Reading a minibinder interface one replacement at a time

Methionine is the most distinctive residue at this site on a DUF1858 domain-containing protein from Vagococcus. Its flexible, nonpolar side chain recurs across a mostly helical surface, among small residues, lysines and an arginine.

The target sequence is: MIKISKEATVFDLIETYPKIKDILIELGLNGVENPLMLRTAGKKMTVFKGAKMKKIPWDDVVNKFQENGIIFEEEAE

The starting binder, 80 residues long, is: PTLRKQVLDFIRENEPILVEKMDFWQAMLQAEKVARALVARKHAGSGATPGEKEAERRRLLEAAAELLKERRDEKLARDQ

Computed backbone of the complex, before any changes:
Amino acid sequence: MIKISKEATVFDLIETYPKIKDILIELGLNGVENPLMLRTAGKKMTVFKGAKMKKIPWDDVVNKFQENGIIFEEEAE
Amino acid sequence: PTLRKQVLDFIRENEPILVEKMDFWQAMLQAEKVARALVARKHAGSGATPGEKEAERRRLLEAAAELLKERRDEKLARDQ
């Protein structure tokens, strides 16, 4: 089980775990397909902010990440 | 004026829309459209490679991201 921070940027997460790009696309955060945007805007964006921006329920995000062996380490530990 | 100045001026001139009526990602997409047009116009009929144009667009958008974040942070501070 991979643990990630809610504070990590989308750019850093995808650089470390390329699988996350596909997860975000499946959730409807298609902007990460654009390498130029990922390398620029993605350095200022978190998954939480992106989900809020696109009105994706946080529970849906958490569930999709868990299906892929990834959890957010916020507050739970 | 340099392309960097032109992109940043676009942001400054359109701040009410880009900062207050769009989210950050949408504002960056608008900056990308401007940067793409400016780079294409600069190199119309020139020998610049696709990679050179992409690198220039990236640098322009890095500057745009810094200014947009700065302006959004300033707005947040004013709204307190």
């Amino acid at each position: 089980m991979i643990k990630i921070s809610k504070e990590a940027t989308v750019f850093d997460l995808i650089e470390t775990y390329p699988k996350i790009k596909d997860i975000l696309i499946e959730l409807g955060l298609n902007g990460v397909e654009n390498p130029l945007m990922l390398r620029t805007a993605g350095k200022k964006m978190t998954v939480f902010k992106g989900a809020k921006m696109k009105k994706i329920p946080w529970d849906d995000v958490v569930n999709k990440f868990q299906e892929n062996g990834i959890i957010f380490e916020e507050e739970a530990e | 004026p340099t392309l960097r100045k032109q992109v940043l001026d676009f942001i400054r001139e359109n701040e009410p829309i880009l900062v207050e009526k769009m989210d950050f990602w949408q504002a960056m997409l608008q900056a990308e459209k401007v940067a793409r047009a400016l780079v294409a116009r600069k190199h119309a009929g020139s020998g610049a490679t696709p990679g050179e144009k992409e690198a220039e667009r990236r640098r322009l958008l890095e500057a745009a991201a810094e200014l947009l974040k700065e302006r959004r942070d300033e707005k947040l501070a004013r709204d307190q």

All structures and effects on binding described here are computed predictions, plausible estimates that have not been measured.

The binder meets the target mainly through its second and third helices. Each trial makes one or more replacements in the binder and is compared with the best design so far, called the reference.

How would binding shift if the starting binder took on Leu61Arg + Glu66Ser? It would likely weaken greatly. Both positions lie in the third helix, where Leu61 rests against target Leu36 and Thr40, and Glu66 forms a salt bridge with target Lys44. The variant has no reliable placement on the target. Putting a charge into a nonpolar contact and removing a charge pair could each contribute.

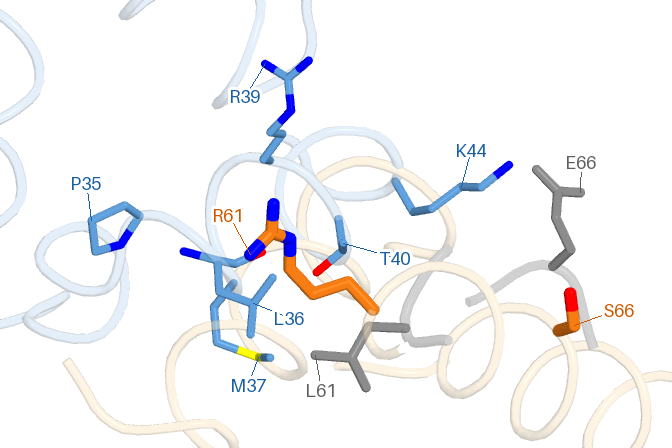
Leu61Arg + Glu66Ser is overlaid on the reference near target Leu36, Thr40 and Lys44, with old side chains gray, new ones orange and target residues blue. Here and below, any dashes link polar atoms that lie close in one sampled model; only those that persist from model to model count as bonds in the text.

Following Met28Leu + Leu61Tyr, how does the binder compare with the reference? It is predicted to bind far worse. Met28, in the second helix, originally touches target Ala41, close to the patch covered by binder Leu61. A branched leucine or a bulky tyrosine may fit poorly here, but the modelled complex is too uncertain to show either problem.

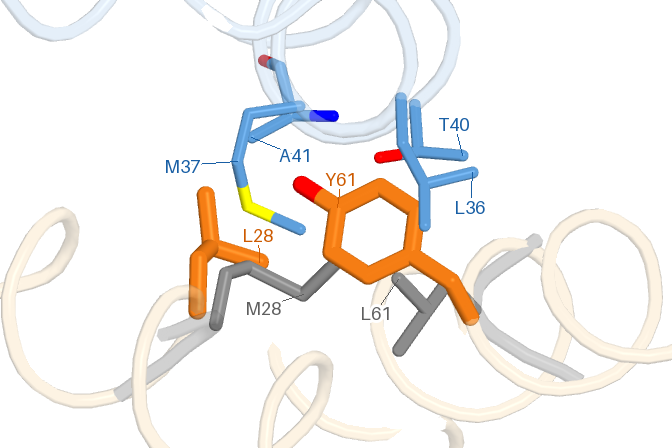
Met28Leu + Leu61Tyr is overlaid on the reference beside target Leu36, Met37, Thr40 and Ala41.

Does Phe24Asn + Arg58Ala weaken the interaction? Yes, the predicted loss is large, and no dependable arrangement emerges. In the reference, second-helix Phe24 covers target Ala41 and Met45, while third-helix Arg58 leans on target Leu36. Trading an aromatic ring for a small polar amide plausibly costs packing, although this trial cannot separate the two replacements.

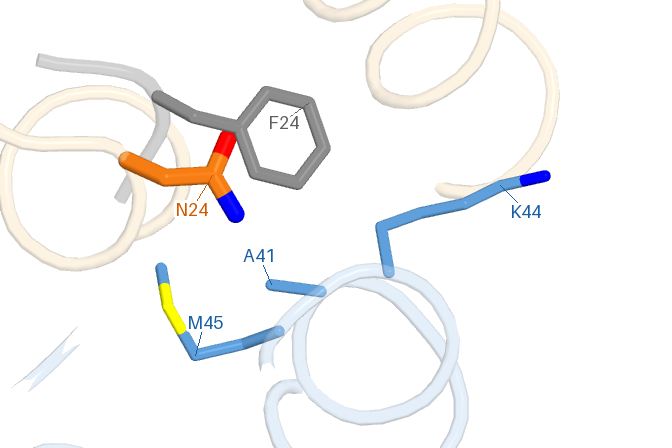
Phe24Asn is shown with target Ala41, Lys44 and Met45.

Does Leu61Phe improve binding, or is it a liability? It is a predicted liability. The leucine's contacts with target Leu36 and Thr40 give way to an uncertain placement. Since phenylalanine is also hydrophobic, this single replacement suggests that size and shape matter here as well as nonpolar character.

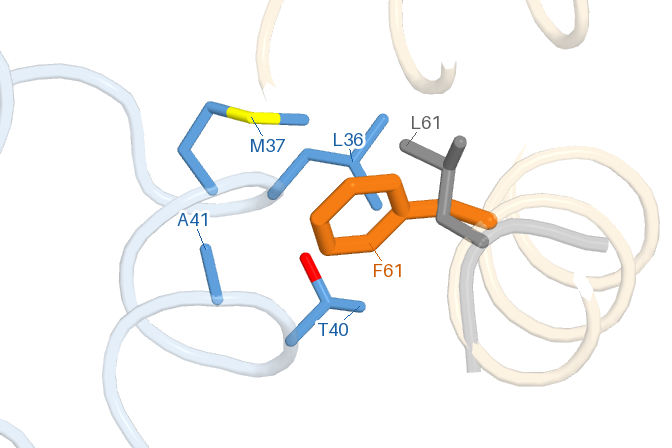
Leu61Phe is superimposed on the reference near target Leu36, Met37, Thr40 and Ala41.

Is the effect of Asp23Glu + Trp25Gly on affinity enhancing, neutral or detrimental? It is computed to be strongly detrimental, with no settled binding position. Loop residue Asp23 originally touches target Met53, and second-helix Trp25 spreads over target Gly31, Met37, Ala41, Gly42 and Met45. Glycine removes that broad ring and tends to loosen helices, making it a likely suspect, though the longer acid may also contribute.

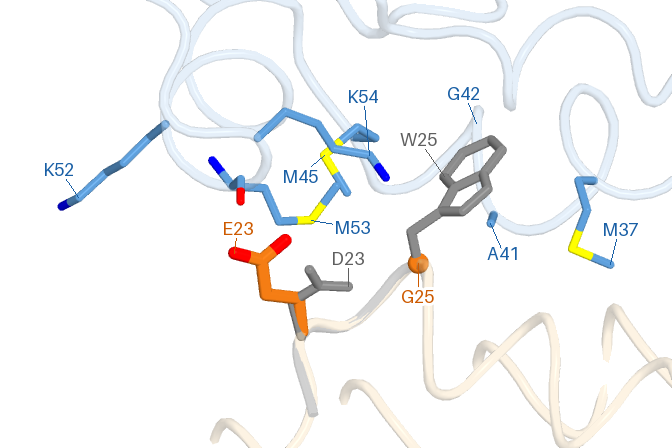
Asp23Glu + Trp25Gly is overlaid on the reference among target Met37, Ala41, Gly42, Met45 and Met53.

How would binding shift if the binder took on Arg58Glu? It would probably strengthen greatly. Binder Arg58 lies against target Leu36 but holds its positive charge close to target Arg39. Glutamate keeps the leucine contact, settles against that arginine and forms a salt bridge with it. Turning repulsion into attraction is the likely explanation. This variant becomes the reference.

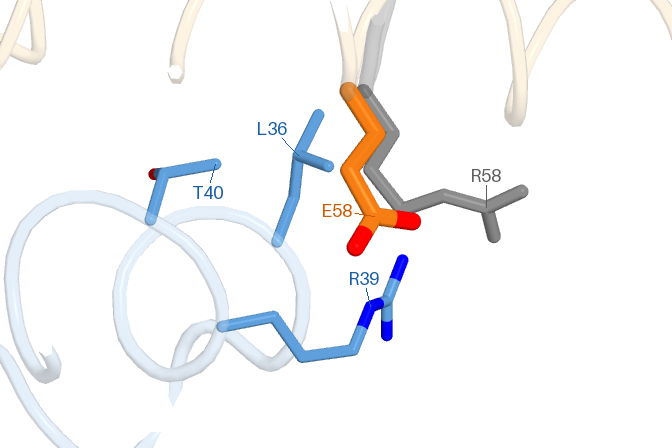
Arg58Glu is shown with target Leu36, Arg39 and Thr40.

Following Trp25Asn + Leu61Asn, how does the binder compare with the new reference? It is expected to bind far worse. Small polar amides replace both the ring over target Met37 and Ala41 and the leucine against target Leu36 and Thr40. The variant cannot be placed with confidence, perhaps because both contacting helices lose nonpolar surface at once.

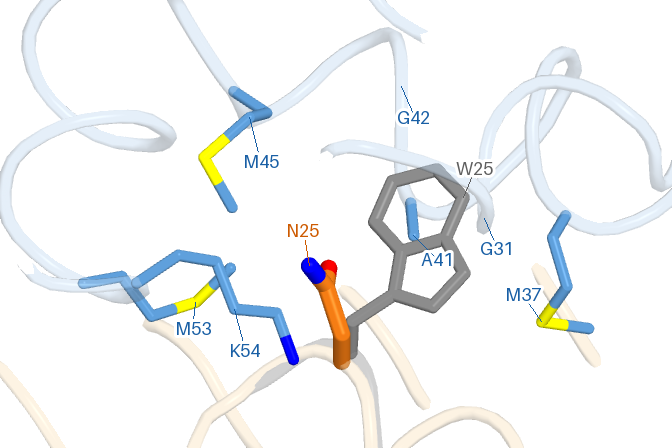
Trp25Asn is superimposed on the reference near target Gly31, Met37, Ala41, Gly42 and Met45.

Does Glu54Tyr + Arg57Asp weaken the interaction? Yes, the modelled interaction weakens sharply. In the reference's third helix, Glu54 also forms a salt bridge with target Arg39, while Arg57 only grazes target Leu36. Tyrosine gives up the charge pair, and aspartate is less suited to a helix than arginine. Either could matter, and there is no trustworthy complex to inspect.

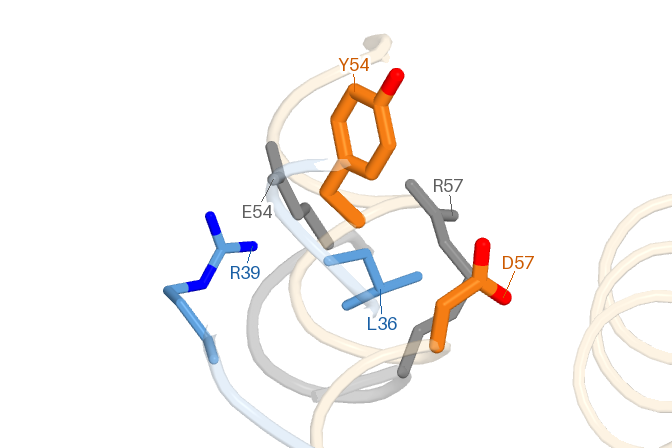
Glu54Tyr + Arg57Asp appears beside target Leu36 and Arg39.

Does Leu61Thr improve binding, or is it a liability? It is a liability in the prediction. Threonine still meets target Thr40 but loses target Leu36. Contacts appear elsewhere, with binder Asp23, Phe24 and Trp25 touching target Lys54, Met53 and Met45, respectively. They apparently fail to make up for the shorter, more polar side chain.

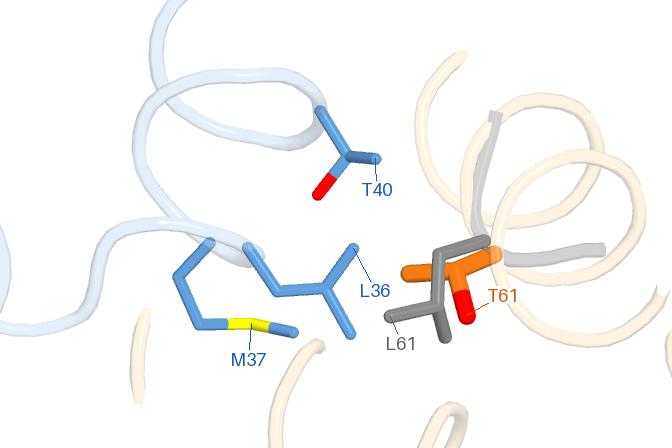
Leu61Thr is shown with target Leu36, Met37 and Thr40.

Is Trp25Arg enhancing, neutral or detrimental for affinity? It is predicted to be highly detrimental, and the binder's position becomes uncertain. Tryptophan lies over target Gly31, Met37, Ala41 and Gly42, where small residues leave room for a broad ring. A flexible, charged arginine is probably a poor match for this uncharged patch.

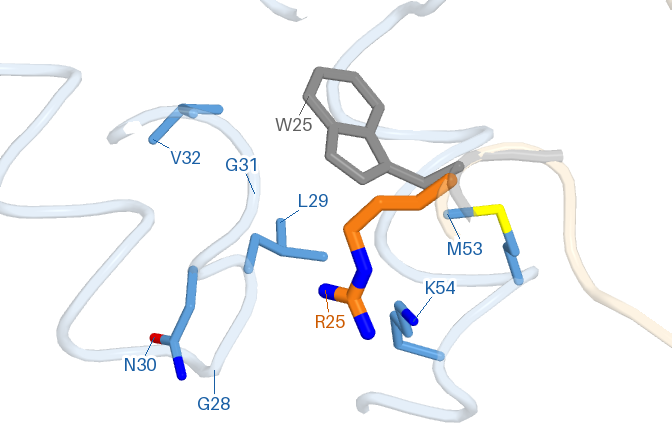
Trp25Arg is overlaid on the reference near target Gly31, Val32, Met53 and Lys54.

How would binding shift with Asp23Thr + Glu58Asp? It would likely become much weaker. In the reference, Asp23 touches target Met53 and pairs with target Lys54, while Glu58 pairs with target Arg39. Threonine removes one charge, and aspartate shortens the reach of the other. Both salt bridges may suffer, but no reliable structure confirms this.

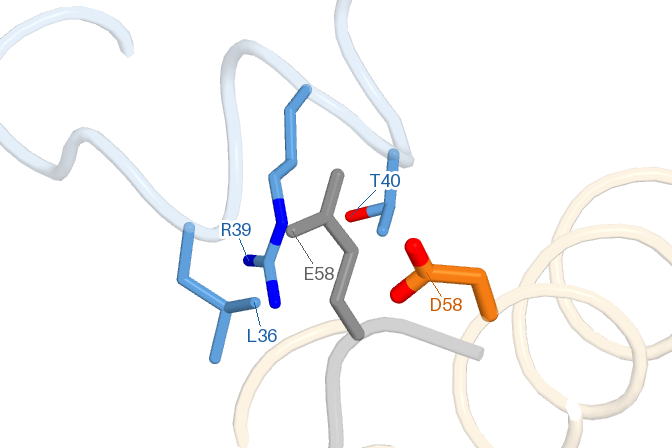
Glu58Asp appears with target Leu36, Arg39 and Thr40.

Following Glu62Leu + Lys69Ala, how does the binder compare with the reference? It is predicted to bind better. In the third helix, Glu62 only brushes target Thr40 and Lys43, whereas leucine packs against that threonine. Ala69 keeps a contact with target Lys44 while removing a positive charge near target Lys49, which now forms a salt bridge with binder Asp73. Binder Glu66 also packs against target Lys44, and binder Trp25 trades target Gly42 for Met45. Better packing and less repulsion may both help. The two replacements carry forward.

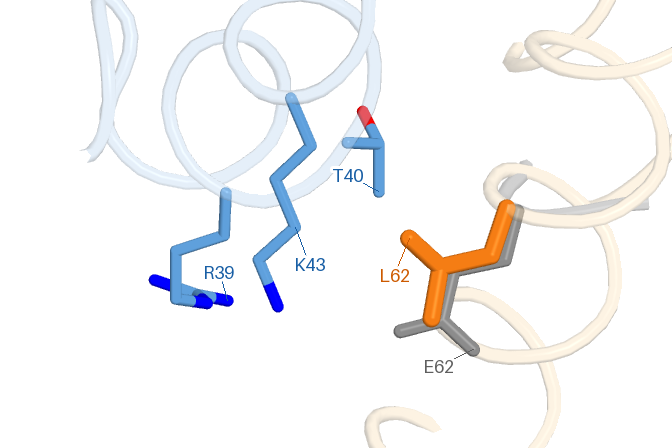
Glu62Leu is shown with target Arg39, Thr40 and Lys43.

Does Glu32Tyr + Glu58Ala weaken the interaction? Yes, the computed interaction is far weaker. In the second helix, tyrosine keeps Glu32's contact with target Met37 and adds target Leu36. Binder Ala58, however, loses the salt bridge to target Arg39 and scarcely reaches the surface. That loss fits the earlier evidence for glutamate here, although the tyrosine's own effect is unknown.

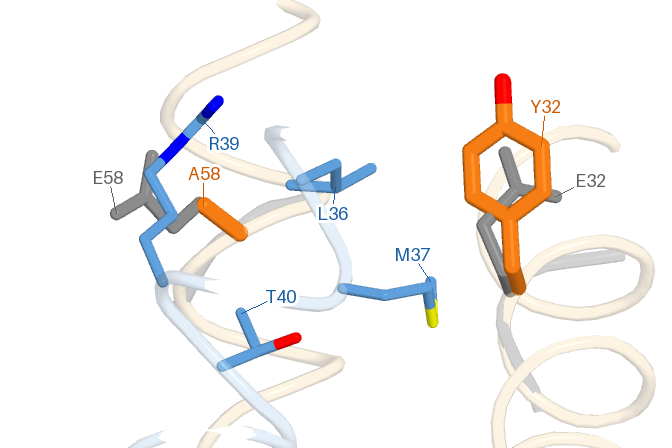
Glu32Tyr + Glu58Ala appears beside target Leu36, Met37, Arg39 and Thr40.

Does Glu54Leu + Leu61Phe improve binding, or is it a liability? It is modelled as a serious liability, with no well-defined complex. Leucine cannot keep Glu54's salt bridge to target Arg39, and phenylalanine again replaces the leucine that meets target Leu36 and Thr40. Leu61Phe is unfavorable alone in the starting design, so the lost charge need not explain the whole decline.

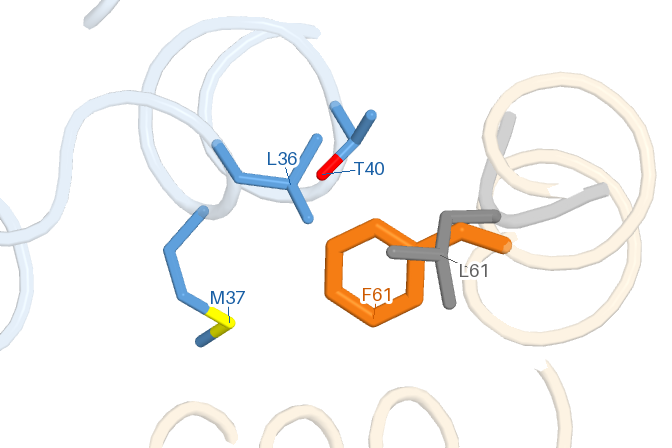
Leu61Phe is shown with target Leu36, Met37 and Thr40.

Is the effect of Phe24Tyr on affinity enhancing, neutral or detrimental? It is predicted to be about neutral. The ring still covers target Ala41 and Met45, exchanges target Lys44 for Met53, and adds a hydrogen bond to the Ala41 backbone. Other contacts come and go: binder Ala65 gains packing against target Lys44, for example, while binder Glu66 and Ala69 lose it. Gains and losses may cancel, and the reference is unchanged.

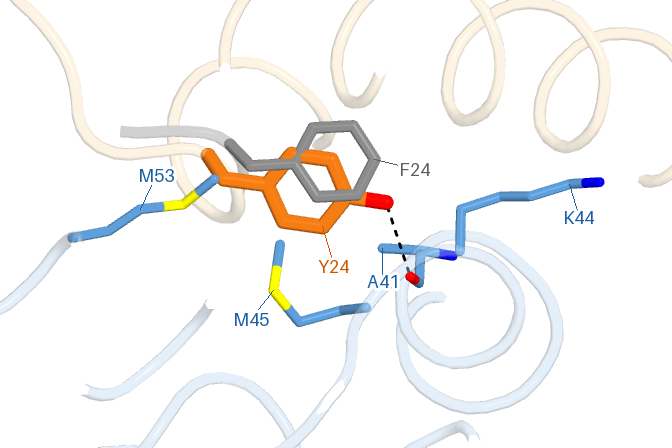
Phe24Tyr appears with target Ala41, Lys44, Met45 and Met53.

How would binding shift if the binder took on Phe24Tyr + Arg72Phe? It would probably strengthen. Tyrosine again bonds to the backbone of target Ala41. In the third helix, Arg72 hardly reaches target Met53, but phenylalanine lies against it, joined by binder Tyr24 and Leu76. Binder Asp23 loses that methionine, and binder Glu58 loses packing against target Arg39 while keeping its salt bridge. Since Phe24Tyr alone is neutral, Phe72 appears to make the difference, possibly by enclosing the methionine together with the tyrosine. Both replacements enter the reference.

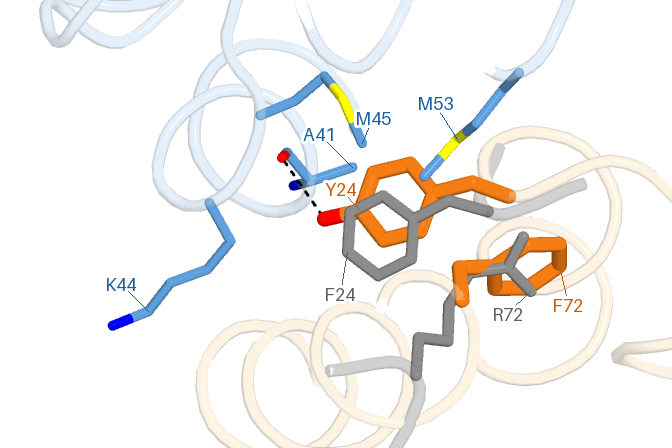
Phe24Tyr + Arg72Phe is shown with target Ala41, Lys44, Met45 and Met53.

Following Trp25Leu + Gln80Trp, how does the binder compare with the reference? It is expected to bind far worse. Leucine keeps target Gly31 and Met37 but loses Val32, Ala41, Gly42 and Met45. Binder Tyr24 also loses its hydrogen bond, and binder Ala65 leaves target Lys44. At the binder's tail, neither Gln80 nor Trp80 makes a lasting contact, so the smaller side chain at position 25 is the likelier cause.

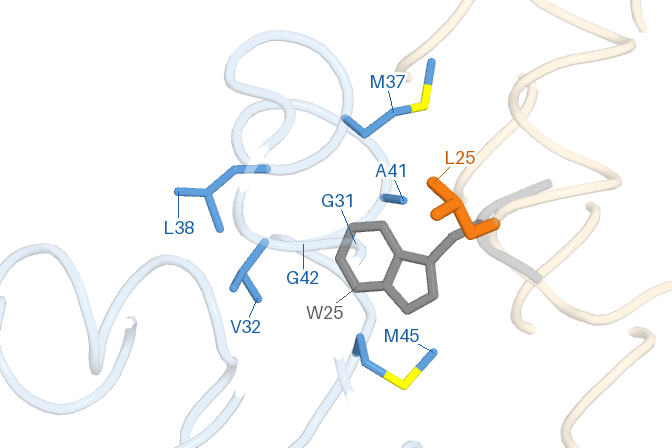
Trp25Leu appears among target Gly31, Val32, Met37, Ala41, Gly42 and Met45.

The best design in the series carries Phe24Tyr + Arg58Glu + Glu62Leu + Lys69Ala + Arg72Phe. It is predicted to bind far better than the start, with a confidently modelled interface.

Its sequence is: PTLRKQVLDFIRENEPILVEKMDYWQAMLQAEKVARALVARKHAGSGATPGEKEAERERLLLAAAELLAERFDEKLARDQ

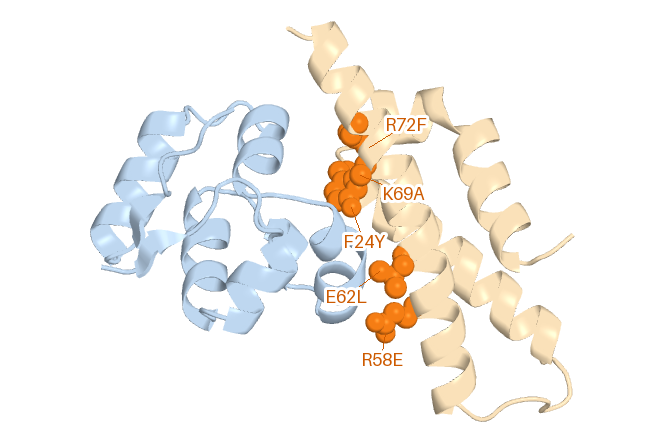
The final complex shows the target in pale blue and the binder in pale orange, with side chains that differ from the start as orange spheres.

The predictions favor a closely fitted nonpolar center. Binder position 25 prefers tryptophan over the small residues and methionines around target Ala41, and position 61 prefers leucine against target Leu36 and Thr40. They also favor an aromatic ring at binder position 24 and, alongside Tyr24, phenylalanine at 72 against target Met53. Binder Leu62 and Ala69 are supported as a pair.

Around that center, the predictions favor acids facing the target's positive charges: binder Glu58 and Glu54 at target Arg39, binder Asp23 at target Lys54, and binder Asp73 at target Lys49. Of these, only Glu58 is tested alone. They argue against placing positive charge near target Arg39, giving up the salt bridges there, shrinking or charging binder Trp25, and putting an aromatic or polar side chain at binder position 61.